# Mutating a minibinder against a putative deoxycytidylate deaminase

An arginine on a loop is the landmark of this site on the target, a putative deoxycytidylate deaminase. The starting minibinder, 92 residues long, reaches from that arginine across the target's C-terminal strand to its N-terminal helix.

Target sequence: MSKHKHIWTKIRMSQQLAQASPCPRAKVGAMLFQPDTWVTLADGYNGAPRGGGDLCGGTVCHRDEQKIVSGTRVEVGCHHAEANAICNAARYGHATKGAWLVVTRPPCLNCAKLIHHAGITQVYTTKHDRDSPGCAYLIEHNITVISWE

Starting binder: GVEEKIKQLKEIMQKLYDELGYGPFDPNDTKSEARNIIRQLYRMVKNGITGSRPPTPKQIENTLDGVMMADPNLTEEKKKEFAKELVDLLNQ

In silico complex, binder last:
């Protein structure tokens, strides 16, 4: 299977995974995998913490409940798909150094920092503002950001 | 020195643009995904010339794979040629 066919398979899997997200605003899926073997290391979707005690209201977003304007910098909202994927890798003992990430929405700056320190070297995401703070951070640290749309 | 390497880098980027039919190289052009990835490649190699974090040969090759994914007119043979030129430039 060609490299591009493998990448497209991970994209389609991440898009399907995103549909499991309970978020009413945006459903996001993420997959971490090894680029040499194409073995999936971990995956994640955005949502509430395991075991309840939500930052996410399920059918109603906590940011909407608190009438938080989009882009406002507060500590409210669900767990991001890429952060969940990285933490799942850590939880189940899978090293992320050298891994690639597919995420179905461009990473924010906070997630970009996690991606960088997890040792992820390449990110595939959807079409985005190529100068957004998250994408700009990744590119500055030699992490290539590729858009499939 | 550094200025000479940056000039050589821009020449290699122009050859890559020529291969894809894009016209004059613009290091800030993001009009297409291929151009955006070439911009990232340029910045990655330039940072290696001027700073302390050079890309590895594998990072260069993987970024060029991204260009080829975005624009299949870049052949595998030409990709390997550009990767070699960029690695050689960094090793001068």
């Amino acid at each position: 299977m060609s490299k591009h066919k493998h990448i497209w398979t991970k994209i389609r899997m991440s898009q399907q995974l995103a549909q499991a997200s309970p978020c009413p605003r945006a459903k996001v899926g993420a997959m971490l995998f090894q680029p040499d073997t194409w073995v999936t290391l971990a995956d994640g979707y955005n949502g509430a913490p395991r075991g309840g005690g939500d930052l996410c209201g399920g059918t109603v977003c906590h940011r909407d409940e608190q009438k938080i304007v989009s882009g406002t910098r507060v500590e409210v909202g669900c767990h991001h798909a890429e952060a969940n994927a990285i933490c799942n890798a850590a939880r189940y003992g899978h090293a992320t150094k050298g891994a690639w990430l597919v995420v179905t929405r461009p990473p924010c700056l906070n997630c970009a920092k996690l991606i960088h320190h997890a040792g992820i070297t390449q990110v595939y995401t959807t079409k985005h503002d190529r100068d957004s703070p998250g994408c700009a951070y990744l590119i500055e640290h030699n992490i290539t950001v590729i858009s499939w749309e | 020195g550094v200025e000479e390497k940056i000039k050589q880098l821009k020449e290699i980027m122009q050859k890559l643009y020529d291969e894809l039919g894009y016209g004059p190289f613009d290091p800030n052009d993001t009009k297409s995904e291929a151009r955006n990835i070439i911009r990232q490649l340029y910045r990655m190699v330039k940072n290696g010339i001027t700073g302390s974090r050079p890309p590895t040969p594998k990072q260069i090759e993987n970024t060029l794979d991204g260009v080829m994914m975005a624009d299949p007119n870049l052949t595998e043979e030409k990709k390997k040629e550009f990767a070699k030129e960029l690695v050689d430039l960094l090793n001068q």

All structures and outcomes here are computed rather than measured. Each design mutates the running best, and a mutation is carried forward only if it improves on it.

## Arg53 to Glu

Binder Arg53, in a loop, hydrogen-bonds to target His141 and, through its backbone, to Asn142. With Glu here, the design ties with the starting binder in silico. The His141 bond goes while the backbone bond stays, suggesting that the positive charge matters little at this stage.

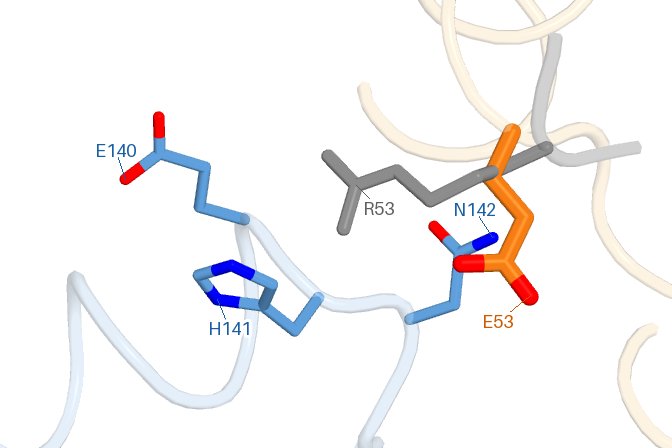
Arg53 to Glu, with the old side chain in gray, the new one in orange, and target Glu140, His141 and Asn142 in blue. These views use one predicted model apiece and draw its polar contacts as dashes; only those that persist from model to model count as bonds in the text.

## Asn36 to Lys

Asn36, in the binder's second helix, rests against target Arg130. The Lys design underperforms in silico. Lys36 only grazes target Lys127, binder Thr30 and Glu33 lose contacts with Arg130, and binder Arg39 loses its salt bridge to Asp131. A positive charge may repel Arg130 and unsettle its surroundings.

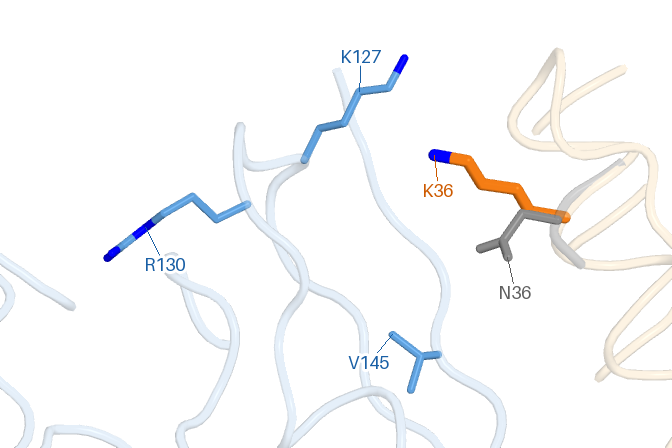
Asn36 to Lys, with target Lys127, Arg130 and Val145.

## Met69 to Phe

Met69, in the binder's third helix, lies against target His4, Ile7 and Trp8. Phe outperforms it in silico and is carried forward. The ring keeps those partners and also reaches target Tyr124, Ile146 and Trp148, while its backbone hydrogen-bonds to His4. It probably fills this largely hydrophobic patch more completely. Elsewhere, binder Arg53 gains a salt bridge to Glu140, and binder Gln59 loses its bond to the Asn142 backbone.

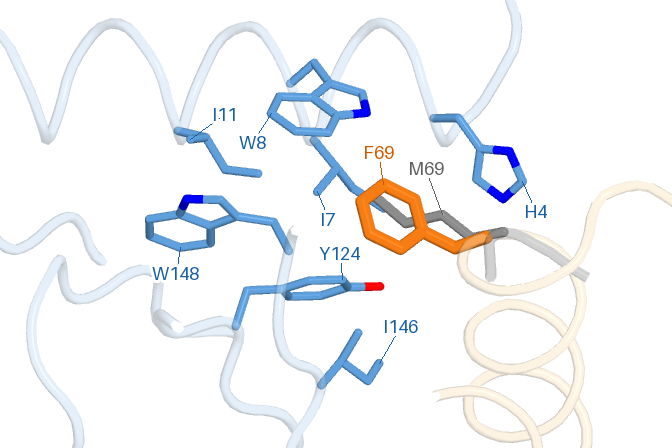
Met69 to Phe, with target His4, Ile7, Trp8, Tyr124, Ile146 and Trp148.

## Glu33 to Met

Binder Glu33, in the second helix, forms a salt bridge with target Arg130, touches Ile146 and Ser147, and hydrogen-bonds to the Ser147 backbone. In silico, the mutant underperforms the running best. Met33 lies along target Ser147, Trp148 and Glu149 but makes neither polar interaction, and binder Thr30 and Asn36 part from Arg130. The new packing apparently cannot replace the carboxylate.

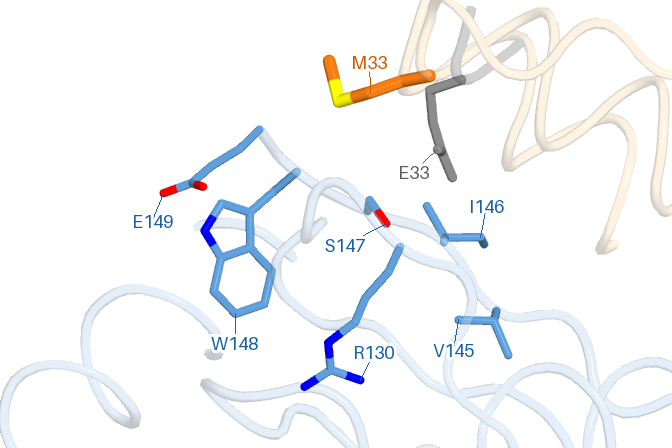
Glu33 to Met, with target Arg130, Ser147, Trp148 and Glu149.

## Met44 to Tyr

Further along the second helix, binder Met44 touches target Asn142. Tyr makes no appreciable difference in silico. It contacts target Ile139, Asn142 and Thr144 and hydrogen-bonds to Ile143 and Thr144. However, binder Arg39 and Arg53 lose their salt bridges, which may cancel the gain.

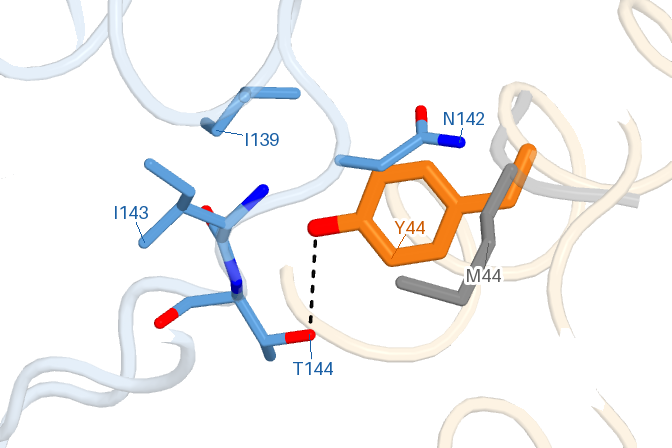
Met44 to Tyr, with target Ile139, Asn142, Ile143 and Thr144.

## Asn62 to Leu

Binder Asn62, in the third helix, sits against target Trp100, and its backbone hydrogen-bonds to Gln122. Leu underperforms Asn in silico. Both contacts survive, but binder Lys58 loses its salt bridge to Asp36, and binder Asp65 no longer rests on Lys3. A nonpolar side chain may suit this charged neighborhood poorly, despite the adjacent tryptophan.

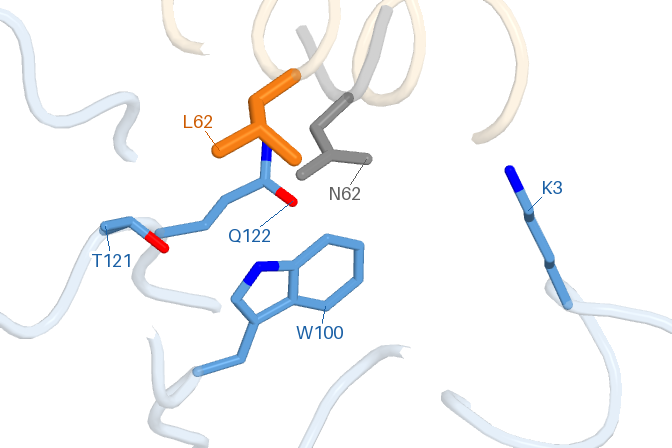
Asn62 to Leu, with target Lys3, Trp100 and Gln122.

## Arg39 to Lys

From the second helix, binder Arg39 forms a salt bridge with target Asp131. The Lys design is level with the running best in silico, so Arg stays. Lys39 finds no lasting partner on the target, which suggests that this bridge contributes little.

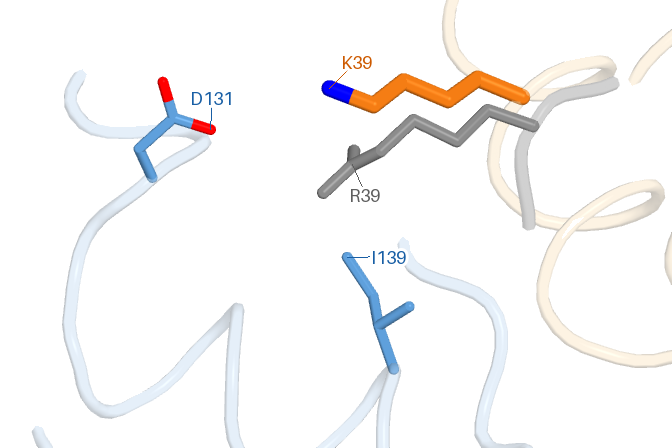
Arg39 to Lys, with target Asp131 and Ile139.

## Ile37 to Val

Binder Ile37, in the second helix, makes a hydrophobic contact with target Ile146. The Val design outperforms the running best in silico and takes its place. Val is one carbon smaller and still touches Ile146. The contacts do not explain the gain.

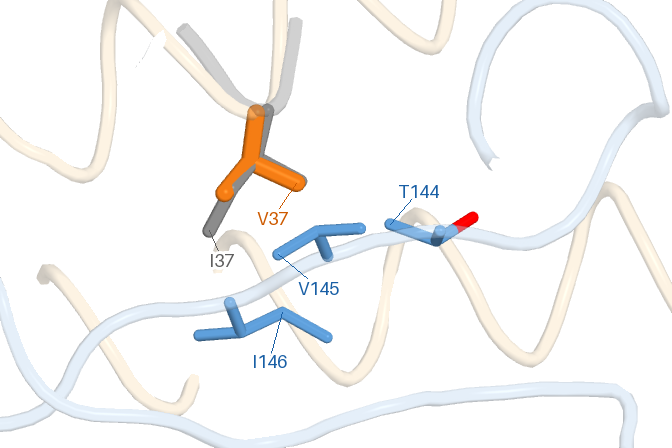
Ile37 to Val, with target Thr144, Val145 and Ile146.

## Gly48 to Tyr

Gly48, in the binder's second helix, has no persistent contact with the target. With Tyr, the design underperforms by a wide margin in silico. The ring finds no target partner either. Binder Arg53 loses its backbone bond to Asn142, while binder Gln59 regains a bond there. The cause may lie within the binder, whose fold could need glycine's small size or backbone freedom.

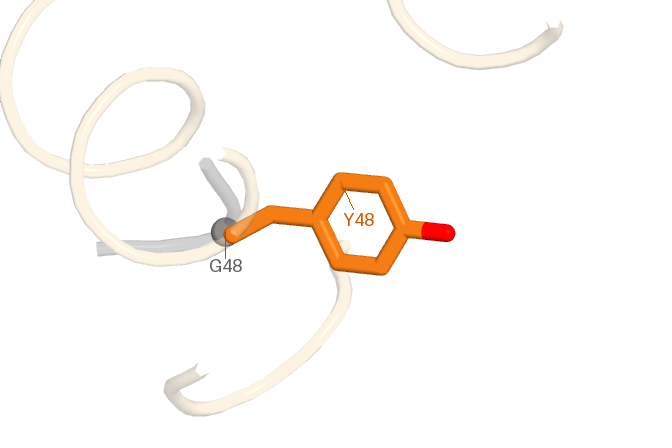
Gly48 to Tyr, with no target residue near enough to draw.

## Gln40 to Phe

Binder Gln40, in the second helix, touches target Ile139 and hydrogen-bonds to the Val145 backbone. In silico, Phe underperforms it severely. The ring lies against target Ile139, Asn142 and Thr144 but cannot supply the hydrogen bond. It may leave a polar group of the strand covered and unpaired.

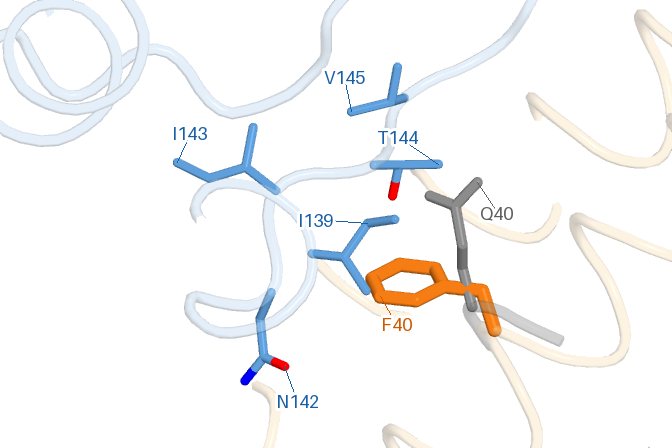
Gln40 to Phe, with target Ile139, Asn142, Thr144 and Val145.

## Ser32 to Thr

Ser32, in a binder loop, only brushes target Arg130. The Thr design performs about as well as the running best in silico and is not kept. Thr32 makes no stable target contact, so the position seems peripheral. Binder Met68 loses its contact with His4, and binder Phe69 its backbone bond to that residue, at no evident cost.

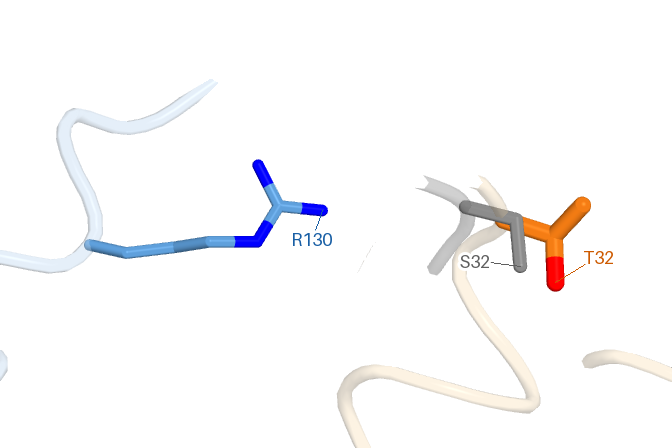
Ser32 to Thr, with target Arg130.

## Gln59 to Tyr

In the running best, Gln59 of the binder's third helix makes only glancing contact with target Asn142. The mutant underperforms in silico. Tyr59 settles against target Thr121 and Asn142, while binder Arg53 loses its salt bridge to Glu140. The bulky ring may disturb the Arg53 loop, although the same bridge disappears without a net penalty in the Tyr44 design.

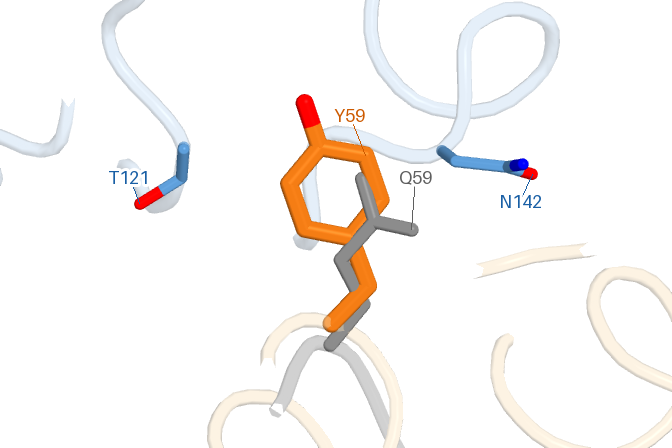
Gln59 to Tyr, with target Thr121 and Asn142.

## Asn62 to Asp

Binder Asn62 still touches target Trp100 and bonds through its backbone to Gln122. Asp outperforms it in silico and joins the running best. The same contacts hold, and binder Gln59 recovers its bond to the Asn142 backbone. Given the Leu result, the position seems to prefer a small polar group. The negative charge may also complement nearby target Lys3, though Asp62 forms no modelled salt bridge.

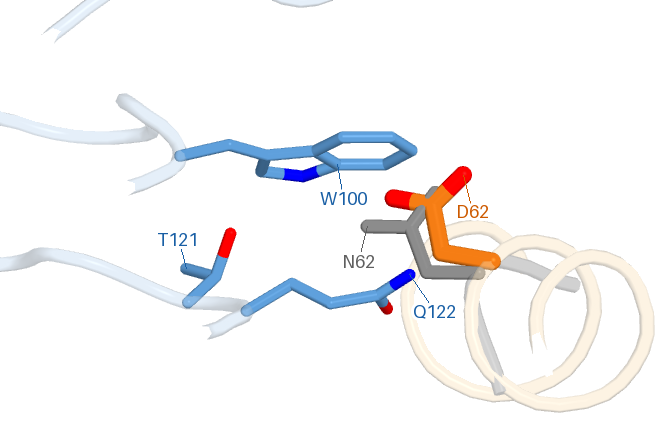
Asn62 to Asp, with target Trp100, Thr121 and Gln122.

## Thr63 to Lys

Binder Thr63, in the third helix, touches and hydrogen-bonds to target Thr144. The Lys design greatly underperforms in silico. Lys63 keeps both interactions and adds a bond to the target's Asn142 backbone, but binder Arg53 and Gln59 lose their bonds to Asn142. The long, charged side chain probably crowds a space that fits Thr.

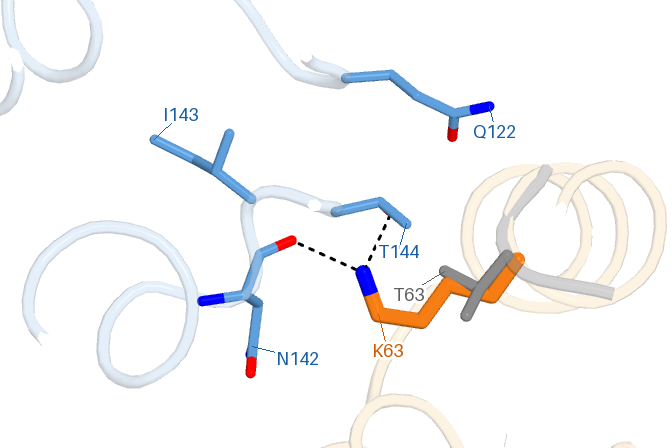
Thr63 to Lys, with target Gln122, Asn142 and Thr144.

## Thr30 to Asp

Thr30, in a binder loop, leans on target Arg130. In silico the Asp design is about even with the running best, so Thr stays. Asp30 only skims Arg130, while binder Asp62 gains a hydrogen bond to Trp100. The added charge may be too poorly placed to form a salt bridge.

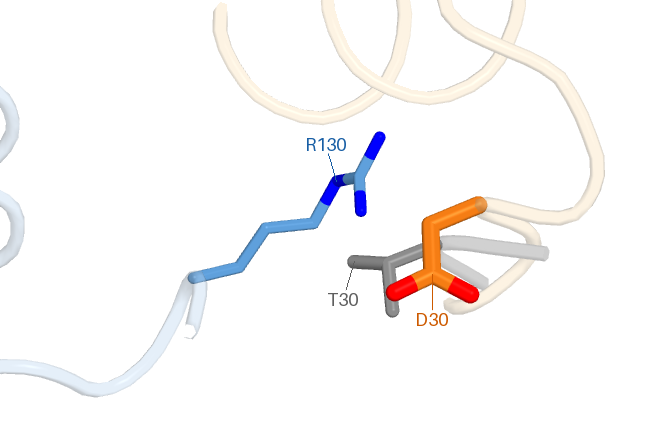
Thr30 to Asp, with target Arg130.

## Met69 to Phe, Ile37 to Val and Asn62 to Asp together

The best design overall combines these three mutations. It far outperforms the starting binder in silico, and its interface is predicted with confidence.

Final binder: GVEEKIKQLKEIMQKLYDELGYGPFDPNDTKSEARNVIRQLYRMVKNGITGSRPPTPKQIEDTLDGVMFADPNLTEEKKKEFAKELVDLLNQ

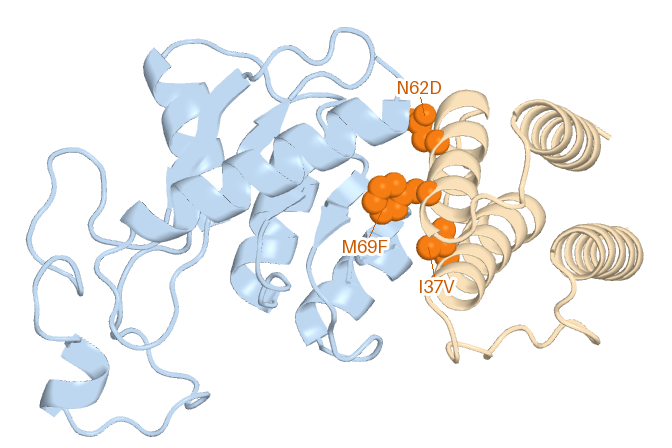
The final complex, with the target in pale blue, the binder in pale orange, and the mutated Val37, Asp62 and Phe69 side chains as orange spheres.

## What this target wants from a binder

The predictions favor an aromatic ring at binder position 69, in the patch lined by target Trp8, Tyr124 and Trp148, and a compact hydrophobic residue at 37, against Ile146. Elsewhere they favor well-placed polar groups on the binder: Glu33 for target Arg130 and Ser147, Gln40 for the Val145 backbone, Thr63 for Thr144, and Asp62 beside Trp100. Binder positions 30, 32, 39, 44 and 53 tolerate the one substitution tried at each, without benefit.

The predictions disfavor Lys at binder positions 36 and 63, nonpolar replacements at 33, 40 and 62, and Tyr at 48 and 59. Extra packing is not expected to help when it costs existing hydrogen bonds or salt bridges.